Sequence changes in a minibinder against a Roadblock/LAMTOR2 protein

The target was a Roadblock/LAMTOR2 domain-containing protein from Thiotrichales. Its site comprised a helix, a neighbouring strand and the loop between them.

Target sequence: MALLSTTQIKQVELRLGKLLDDCNAIDASVVATLDGHLVAMRQKANQYSLERLATMGSTLMSLGDTITAELRMGNCENVISENKGGIIAFMHVNKDLVLVSLTTHKNALGMLLSYSRRYAEELAQIVTA

Starting binder, 73 residues: SVVVDIPKRGDPEAGLRALYRVLAPFSERAARRARDAARRVLRQLPDDSVLRFTFDPGADGSEPRLYIRVFQQ

Co-folded model of the target and the binder:
């Protein structure tokens, strides 16, 4: 489990808020450990199980990392869940943390991926102490 | 590229066996771990979900890539 200070967690939460402000299409975002612990979250309306998103994201990313490591395929680049309710993107923040972002706009895949990748990089700077 | 679809409905074990068969020639340990982890993921997904693995060998000399997708049918 990644060890983040209270200050780091607050900075991560503020950055997730900025992500949602900067990308209107993103409805919720979560940072979680690869073993499924919720670190930080933001959502526009309180209508999603963010703990379930964290668990799903950590499990899928860990699965991808296991396969790519054993097969020497490099890193799993991203994981995308597309469904009737929207699109969920999962990005590595670092080796221990995953950024999970959700949009209900089916045409927003490109923006979701672009903003998620940029903010995952910014979050990585915050969590590197 | 090789695509393995694992629908949660019907016979998900058939899809999990297919995942194992794709990976086993490269690493039996990887095949077992991937199958077991995919089973755990399927339990967490809505019943109408499909878990898709795409193994892209990197056709122009680029490194191979793995994409994992979840979608509903």
């Amino acid at each position: 489990m990644a060890l983040l200070s209270t200050t780091q967690i607050k900075q991560v939460e503020l950055r997730l808020g900025k992500l949602l402000d900067d990308c209107n299409a993103i409805d919720a975002s979560v940072v979680a450990t690869l073993d499924g612990h919720l670190v930080a979250m933001r959502q526009k309306a309180n209508q999603y199980s963010l703990e379930r998103l964290a668990t799903m994201g950590s499990t899928l990313m860990s699965l991808g990392d296991t396969i790519t490591a054993e097969l020497r395929m490099g890193n799993c680049e991203n994981v995308i869940s597309e469904n009737k309710g929207g699109i969920i993107a999962f990005m590595h923040v670092n080796k221990d943390l995953v950024l999970v972002s959700l949009t209900t706009h089916k045409n927003a895949l490109g923006m979701l991926l672009s903003y998620s990748r940029r903010y995952a990089e910014e979050l990585a700077q915050i969590v590197t102490a | 590229s090789v695509v393995v679809d694992i629908p949660k409905r019907g016979d998900p074990e058939a899809g999990l066996r297919a995942l194992y068969r794709v990976l086993a020639p490269f690493s039996e340990r990887a095949a077992r771990r991937a199958r077991d982890a995919a089973r755990r993921v399927l339990r967490q997904l809505p019943d109408d979900s499909v878990l898709r693995f795409t193994f892209d060998p990197g056709a122009d000399g680029s490194e191979p890539r793995l994409y994992i997708r979840v979608f509903q049918q």

All structures and binding effects here were computed, with nothing measured. A script made each variant from the parent sequence, meaning the best design so far. Changes and numbered positions always refer to the binder.

Variant 1 changed I to W at position 68 and V to S at position 70, in the binder's third strand. Both old residues paired with the target strand, I68 also touching target L63 and V79, and V70 target L60 and S81. The changes were predicted to weaken binding. No reliable pose emerged; tryptophan may have been too bulky, or serine too polar.

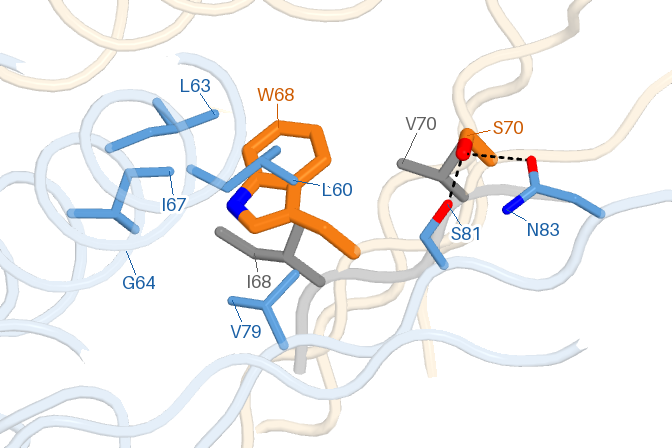
I to W at position 68 and V to S at position 70 near target L60, L63 and V79, with old side chains gray, new ones orange and target residues blue. The close-ups each come from a single predicted structure, whose polar contacts are dashed; the text goes by what most predictions agree on, which may be fewer bonds.

Variant 2 changed F to H at position 26 and A to Q at position 37, in the first and second helices. The old residues touched target L71 and L63, respectively. The predicted call was better, and this became the parent sequence. Both contacts survived, binder L23 reached target I67, and Q37 hydrogen-bonded to target T66. Glutamine plausibly suited this spot by spanning a nonpolar side chain and a hydroxyl, though neither change was tested alone.

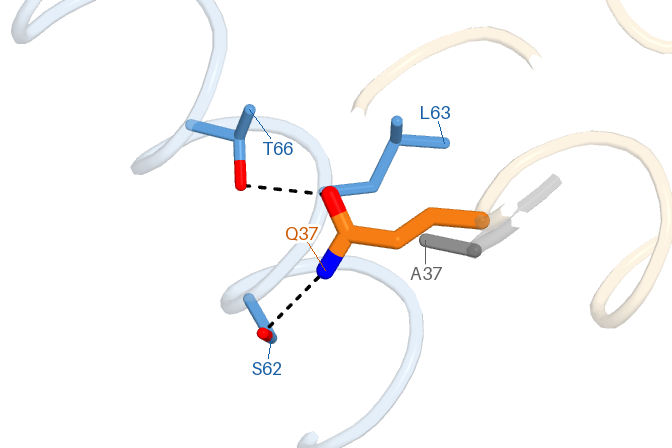
A to Q at position 37, with target S62, L63 and T66.

Variant 3 changed A to E at position 34 and P to M at position 64. Helical A34 rested on target I67, while loop residue P64 met target M73 and the G74 backbone. Benchmarked against the parent sequence, it ranked lower for predicted binding. Its placement was uncertain, but a charge beside isoleucine or a looser loop could have been costly.

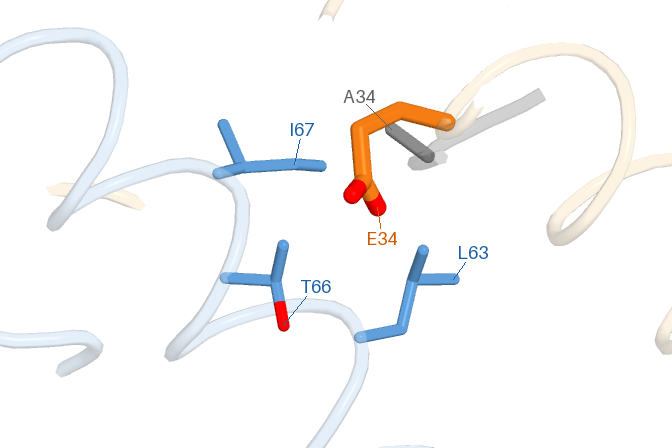
A to E at position 34, with target L63, T66 and I67.

Variant 4 changed P to F at position 64, beside the target loop, and L to Y at position 66, where the third strand met target I67, T68, M73 and C76. Modelled binding weakened. F64 lost the backbone bond to target G74, while Y66 gained hydrogen bonds to target G64, T68 and E77. These perhaps failed to repay the cost of accommodating the rings.

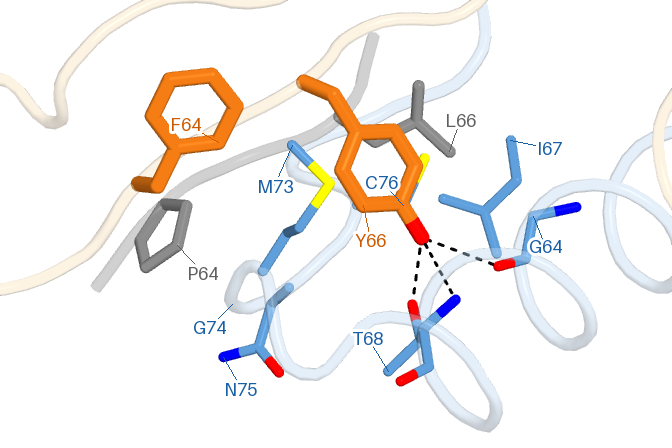
L to Y at position 66 and P to F at position 64, with target T68, M73 and G74.

Variant 5 changed R to V at position 33, which lay against target T66, and F to Y at position 53, where the second strand touched target L63 and I67. The computed call was far worse. No dependable pose was found. Losing a positive charge near target E70 or burying a hydroxyl might have been responsible.

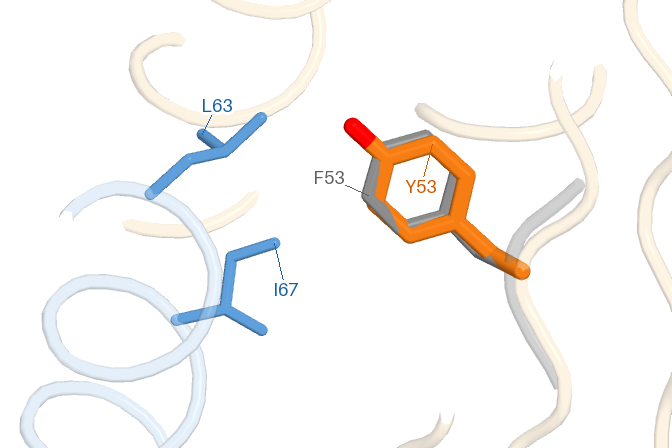
F to Y at position 53, with target L63 and I67.

Variant 6 changed E to L at position 63, a loop contact with target G74, and Y to D at position 67, where the third strand grazed target E77. It ranked above the parent sequence for predicted binding and replaced it. The leucine added target M73, and D67 hydrogen-bonded to target N78. Binder I68 gained a backbone bond to that asparagine, and binder R69 a salt bridge to target E82. Nonpolar loop packing and fuller strand pairing may both have helped.

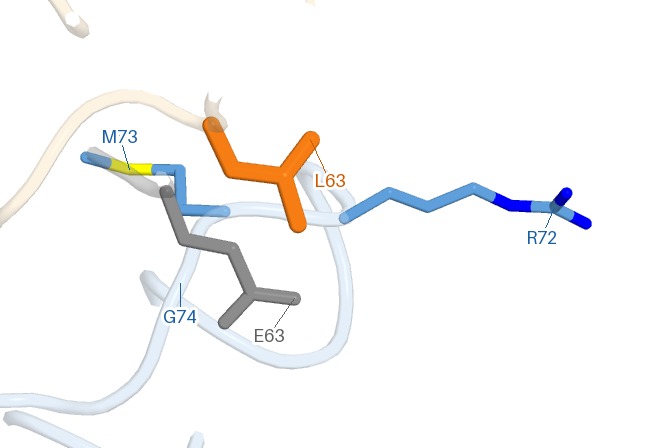
E to L at position 63, with target R72, M73 and G74.

Variant 7 changed A to R at position 30, against target E70, and Q to N at position 72, against target N83. The pair was expected to weaken binding. N72 gained hydrogen bonds to the target backbone at E82 and K84, but binder R29 lost its salt bridge to target E70, and binder A34 left target I67. The arginine possibly crowded the helix away.

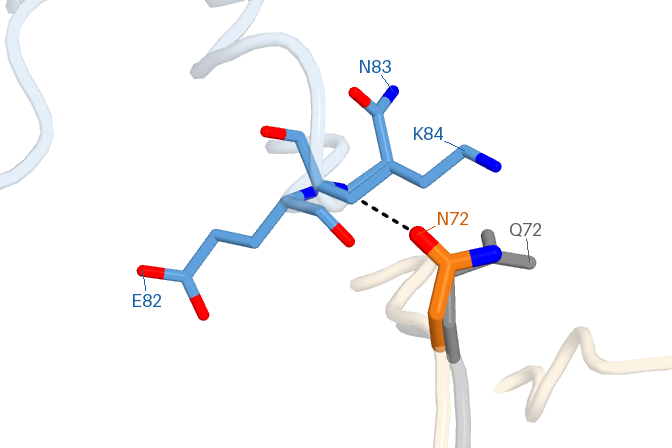
Q to N at position 72, with target E82, N83 and K84.

Variant 8 changed Q to V at position 37, which engaged target L63 and T66, and F to K at position 71, which brushed target E82. The prediction was far worse, with no trustworthy pose. Valine cannot make glutamine's side-chain hydrogen bond and suits helices poorly, although the lysine could also have mattered.

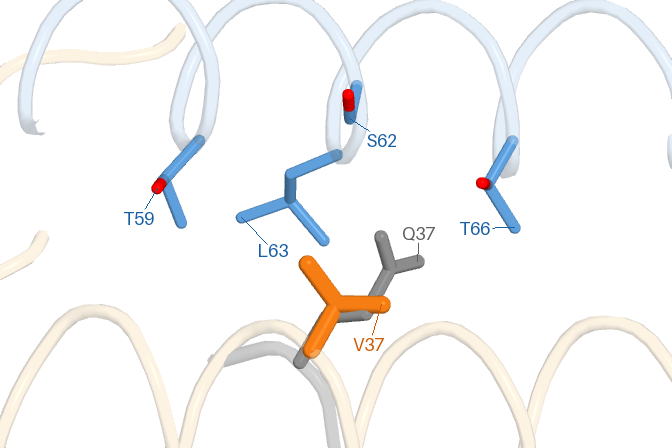
Q to V at position 37, with target S62, L63 and T66.

Variant 9 changed only F to L at position 53, whose ring lay on target L63 and I67. It outranked the parent sequence in computed binding and was carried forward. Leucine only skimmed those residues, but binder A38 reached target L63 and binder Q44 reached target T59, while binder D67 lost a hydrogen bond to target N78. The smaller side chain may have let the second helix settle closer.

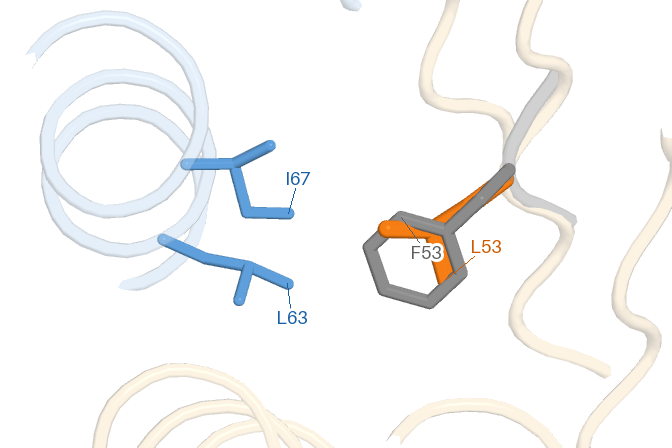
F to L at position 53, with target L63 and I67.

Variant 10 changed V to A at position 41, where the second helix touched target T59, L60 and L63. Predicted binding stayed about the same, and the change was not kept. Alanine hardly reached target T59 and L60, suggesting that valine's packing contributed little.

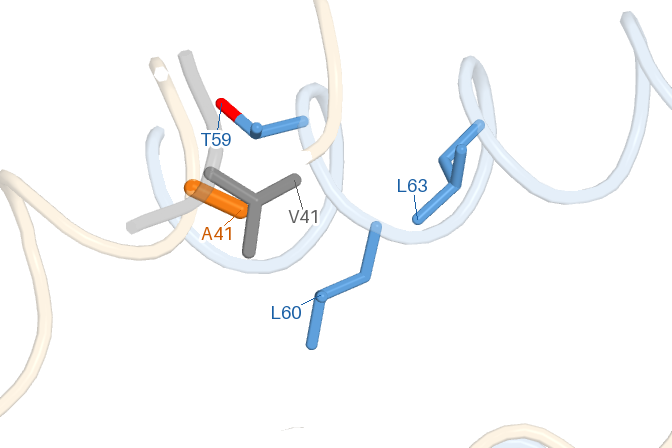
V to A at position 41, with target T59, L60 and L63.

Variant 11 changed P to Y at position 64 and I to H at position 68. P64 had a backbone bond to target G74, and I68 touched target L63, C76 and V79. The modelled call was far worse. The pose was unresolved, but histidine probably suited that nonpolar patch poorly, and losing proline may have loosened the loop.

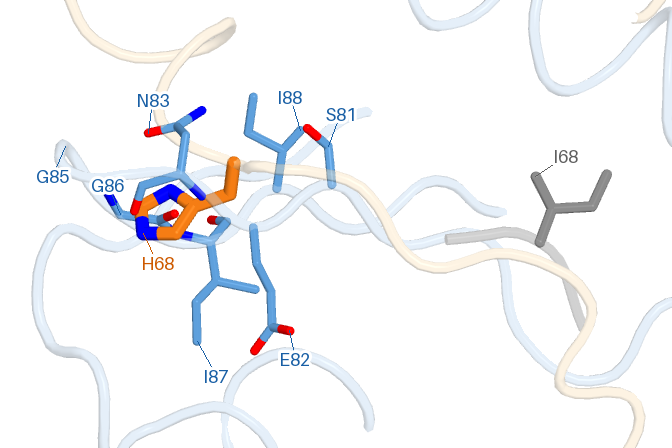
I to H at position 68, with the variant overlaid on the parent's pose and target S81, E82 and N83 drawn.

Variant 12 changed H to F at position 26, against target L71, and Q to A at position 37, against target L63 and T66. Compared with the parent sequence, this reversion ranked lower for predicted binding. F26 only grazed target L71, and A37 lost target T66. This agreed with variant 2, again without separating the changes.

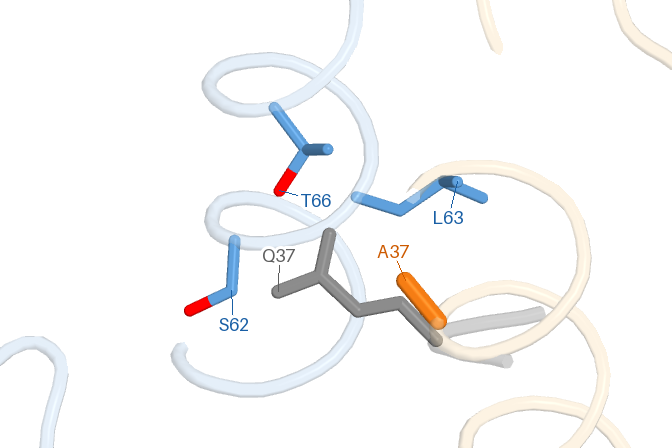
Q to A at position 37, with target S62, L63 and T66.

Variant 13 changed R to H at position 33 and V to M at position 70. R33 touched target T66 and formed a salt bridge with target E70; V70 sat on target L60 and S81. Computed binding weakened. H33 replaced the bridge with a hydrogen bond, M70 kept its strand pairing but left target L60, and binder Q37 lost its bond to target T66. Any of these losses could have contributed.

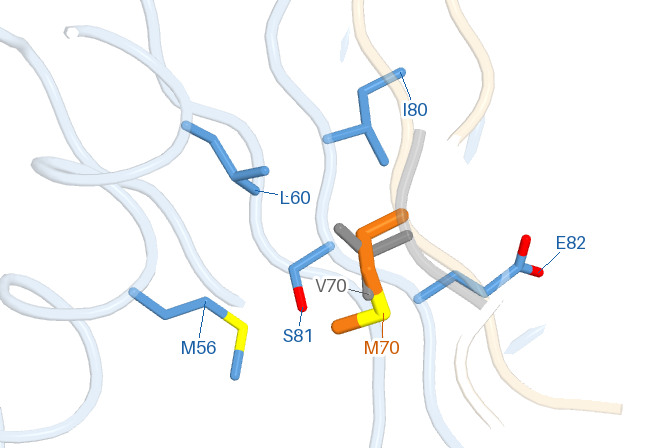
V to M at position 70, with target M56, L60 and S81.

Variant 14 changed A to Y at position 38, facing target L63, and L to H at position 66, among target I67, T68 and C76. The predicted call was far worse. With no credible pose, crowding by tyrosine and burial of a polar ring remained guesses.

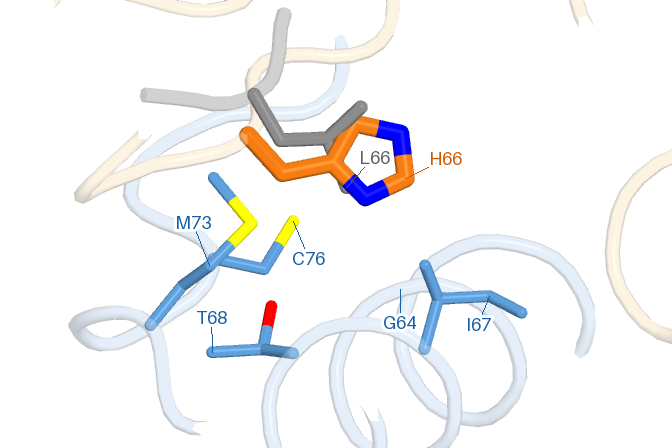
L to H at position 66, with target I67, T68 and C76.

Variant 15 changed L to E at position 23, where the first helix touched target I67, and R to Q at position 29, a salt-bridge partner of target E70. It ranked far below the parent sequence for modelled binding. E23 merely brushed target L71, Q29 held no lasting contact, and nearby packing rearranged. Losing both nonpolar contact and charge pairing likely unsettled the helices at the interface.

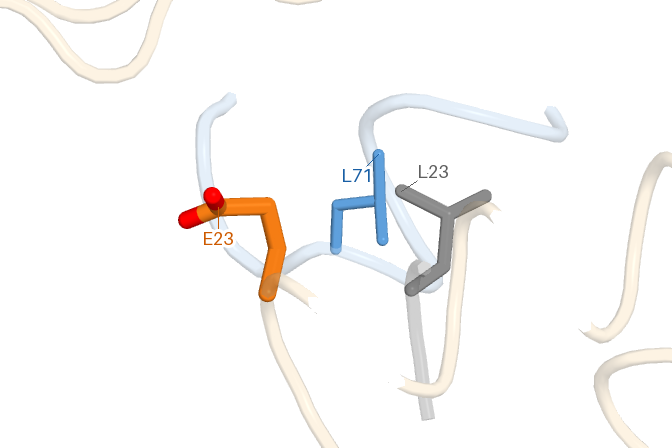
L to E at position 23 beside target L71, with the old binder overlaid on the new pose.

Variant 16 changed L to T at position 66, against target I67, T68 and C76, and R to Y at position 69, by then only skimming target N78, I80 and E82. Expected binding was essentially unchanged, so the parent sequence stayed. Binder T66 kept target I67 and added bonds to the target loop's backbone, and Y69 lay on target I80. These gains perhaps offset lost packing, including that at positions 30 and 34.

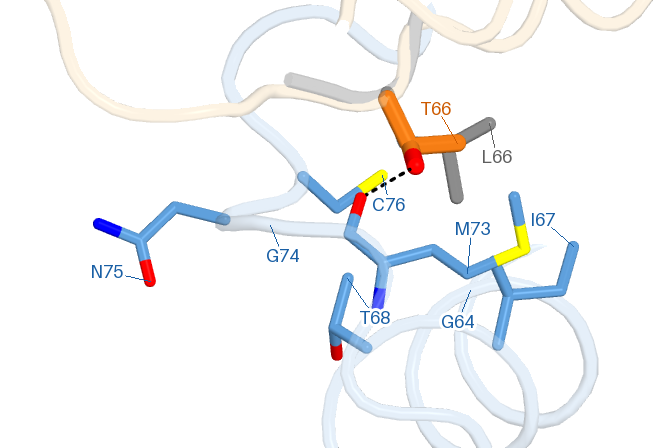
L to T at position 66, with target I67, M73 and N75.

Variant 17 changed Q to A at position 37 and Q to M at position 44, hydrogen-bond partners of target T66 and T59, respectively. The computed call was no real difference, and neither was kept. A37 lost target T66, while M44 spread across target T55, M56 and T59, possibly compensating with broader packing.

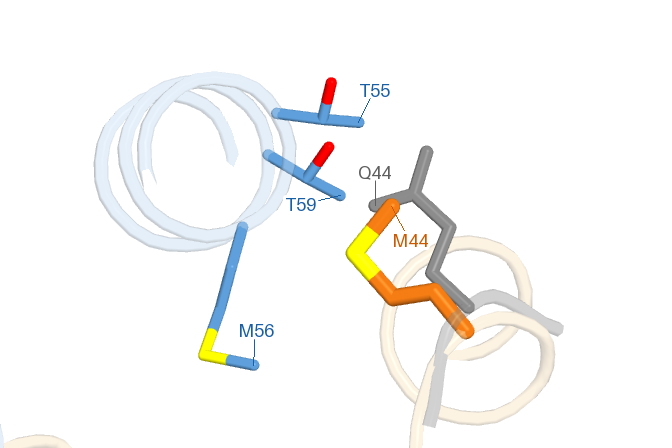
Q to M at position 44, with target T55, M56 and T59.

Variant 18 changed D to P at position 36, a second-helix site without persistent target contact, and R to Y at position 69, which lightly touched the target strand. Benchmarked against the parent sequence, it ranked higher for predicted binding and was adopted. P36 stayed out of contact, and Y69 covered target I80. Binder L23 gained target L71 and binder Q37 bonded to the backbone of target S62, though binder I68 left target L63. A ring plausibly suited the isoleucine, but proline might also have reshaped the helix.

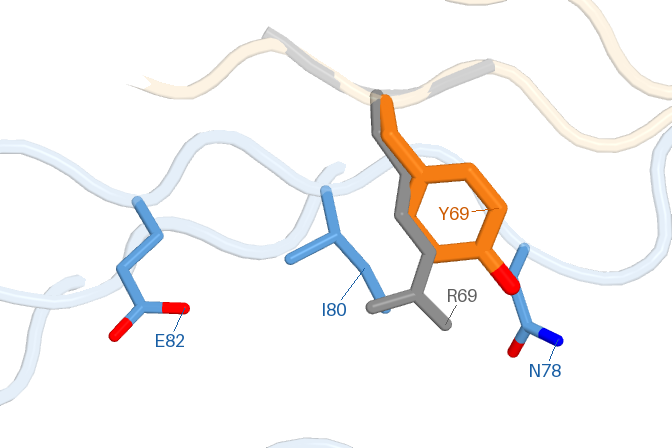
R to Y at position 69, with target N78, I80 and E82.

Variant 19 changed V to Q at position 41, on target T59 and L60, and Q to H at position 72, on target N83 and K84. The changes were predicted to weaken binding greatly. Q41 hydrogen-bonded to target T59, H72 traded target K84 for the backbone of target E82, and binder L23 and H26 both left target L71. The local contacts did not explain so large a drop; the binder may have tilted.

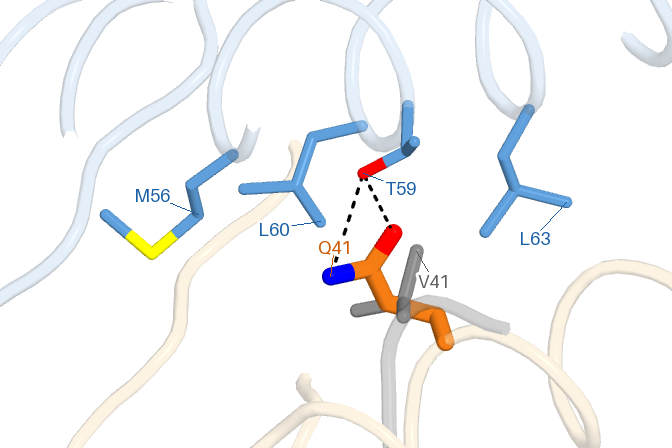
V to Q at position 41, with target T59, L60 and L63.

The best design was variant 18, which ranked far above the start for predicted binding and had a confidently modelled interface. It carried the changes from variants 2, 6, 9 and 18, giving binder H26, P36, Q37, L53, L63, D67 and Y69.

Final sequence: SVVVDIPKRGDPEAGLRALYRVLAPHSERAARRARPQARRVLRQLPDDSVLRLTFDPGADGSLPRLDIYVFQQ

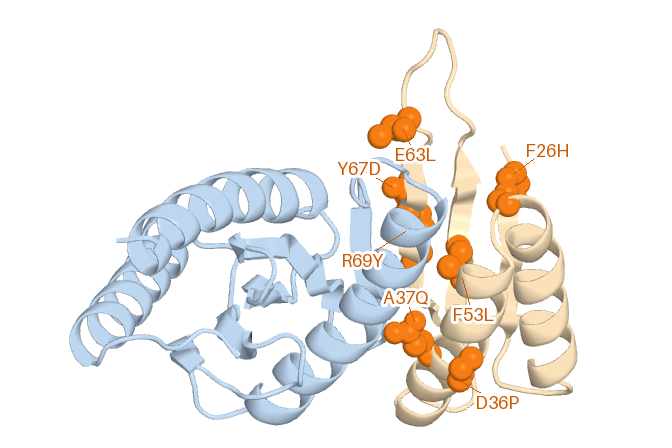
The final complex, with the target pale blue, the binder pale orange and side chains differing from the start as orange spheres.

The predictions favored a binder strand paired with the target backbone from E77 to E82. On it, aliphatic L66, I68 and V70 covered target I67, V79 and L60, polar D67 met target N78, and aromatic Y69 lay on target I80. Leucine at position 63 and proline at position 64 held the target loop, and glutamine at position 72 held the strand's far end. Along the target helix, the predictions favored leucine at position 23, arginines at positions 29 and 33 opposite target E70, and alanines at positions 30, 34 and 38. They also preferred binder H26 together with a hydrogen-bonding Q37, and leucine over phenylalanine at position 53, while position 41 tolerated alanine.

They disfavored bulky or polar rings at positions 66 and 68, large or charged replacements for the close-packed alanines, and loss of the salt bridges, though these lessons came from paired changes. Extra hydrogen bonds did not reliably improve predicted binding when existing packing was lost.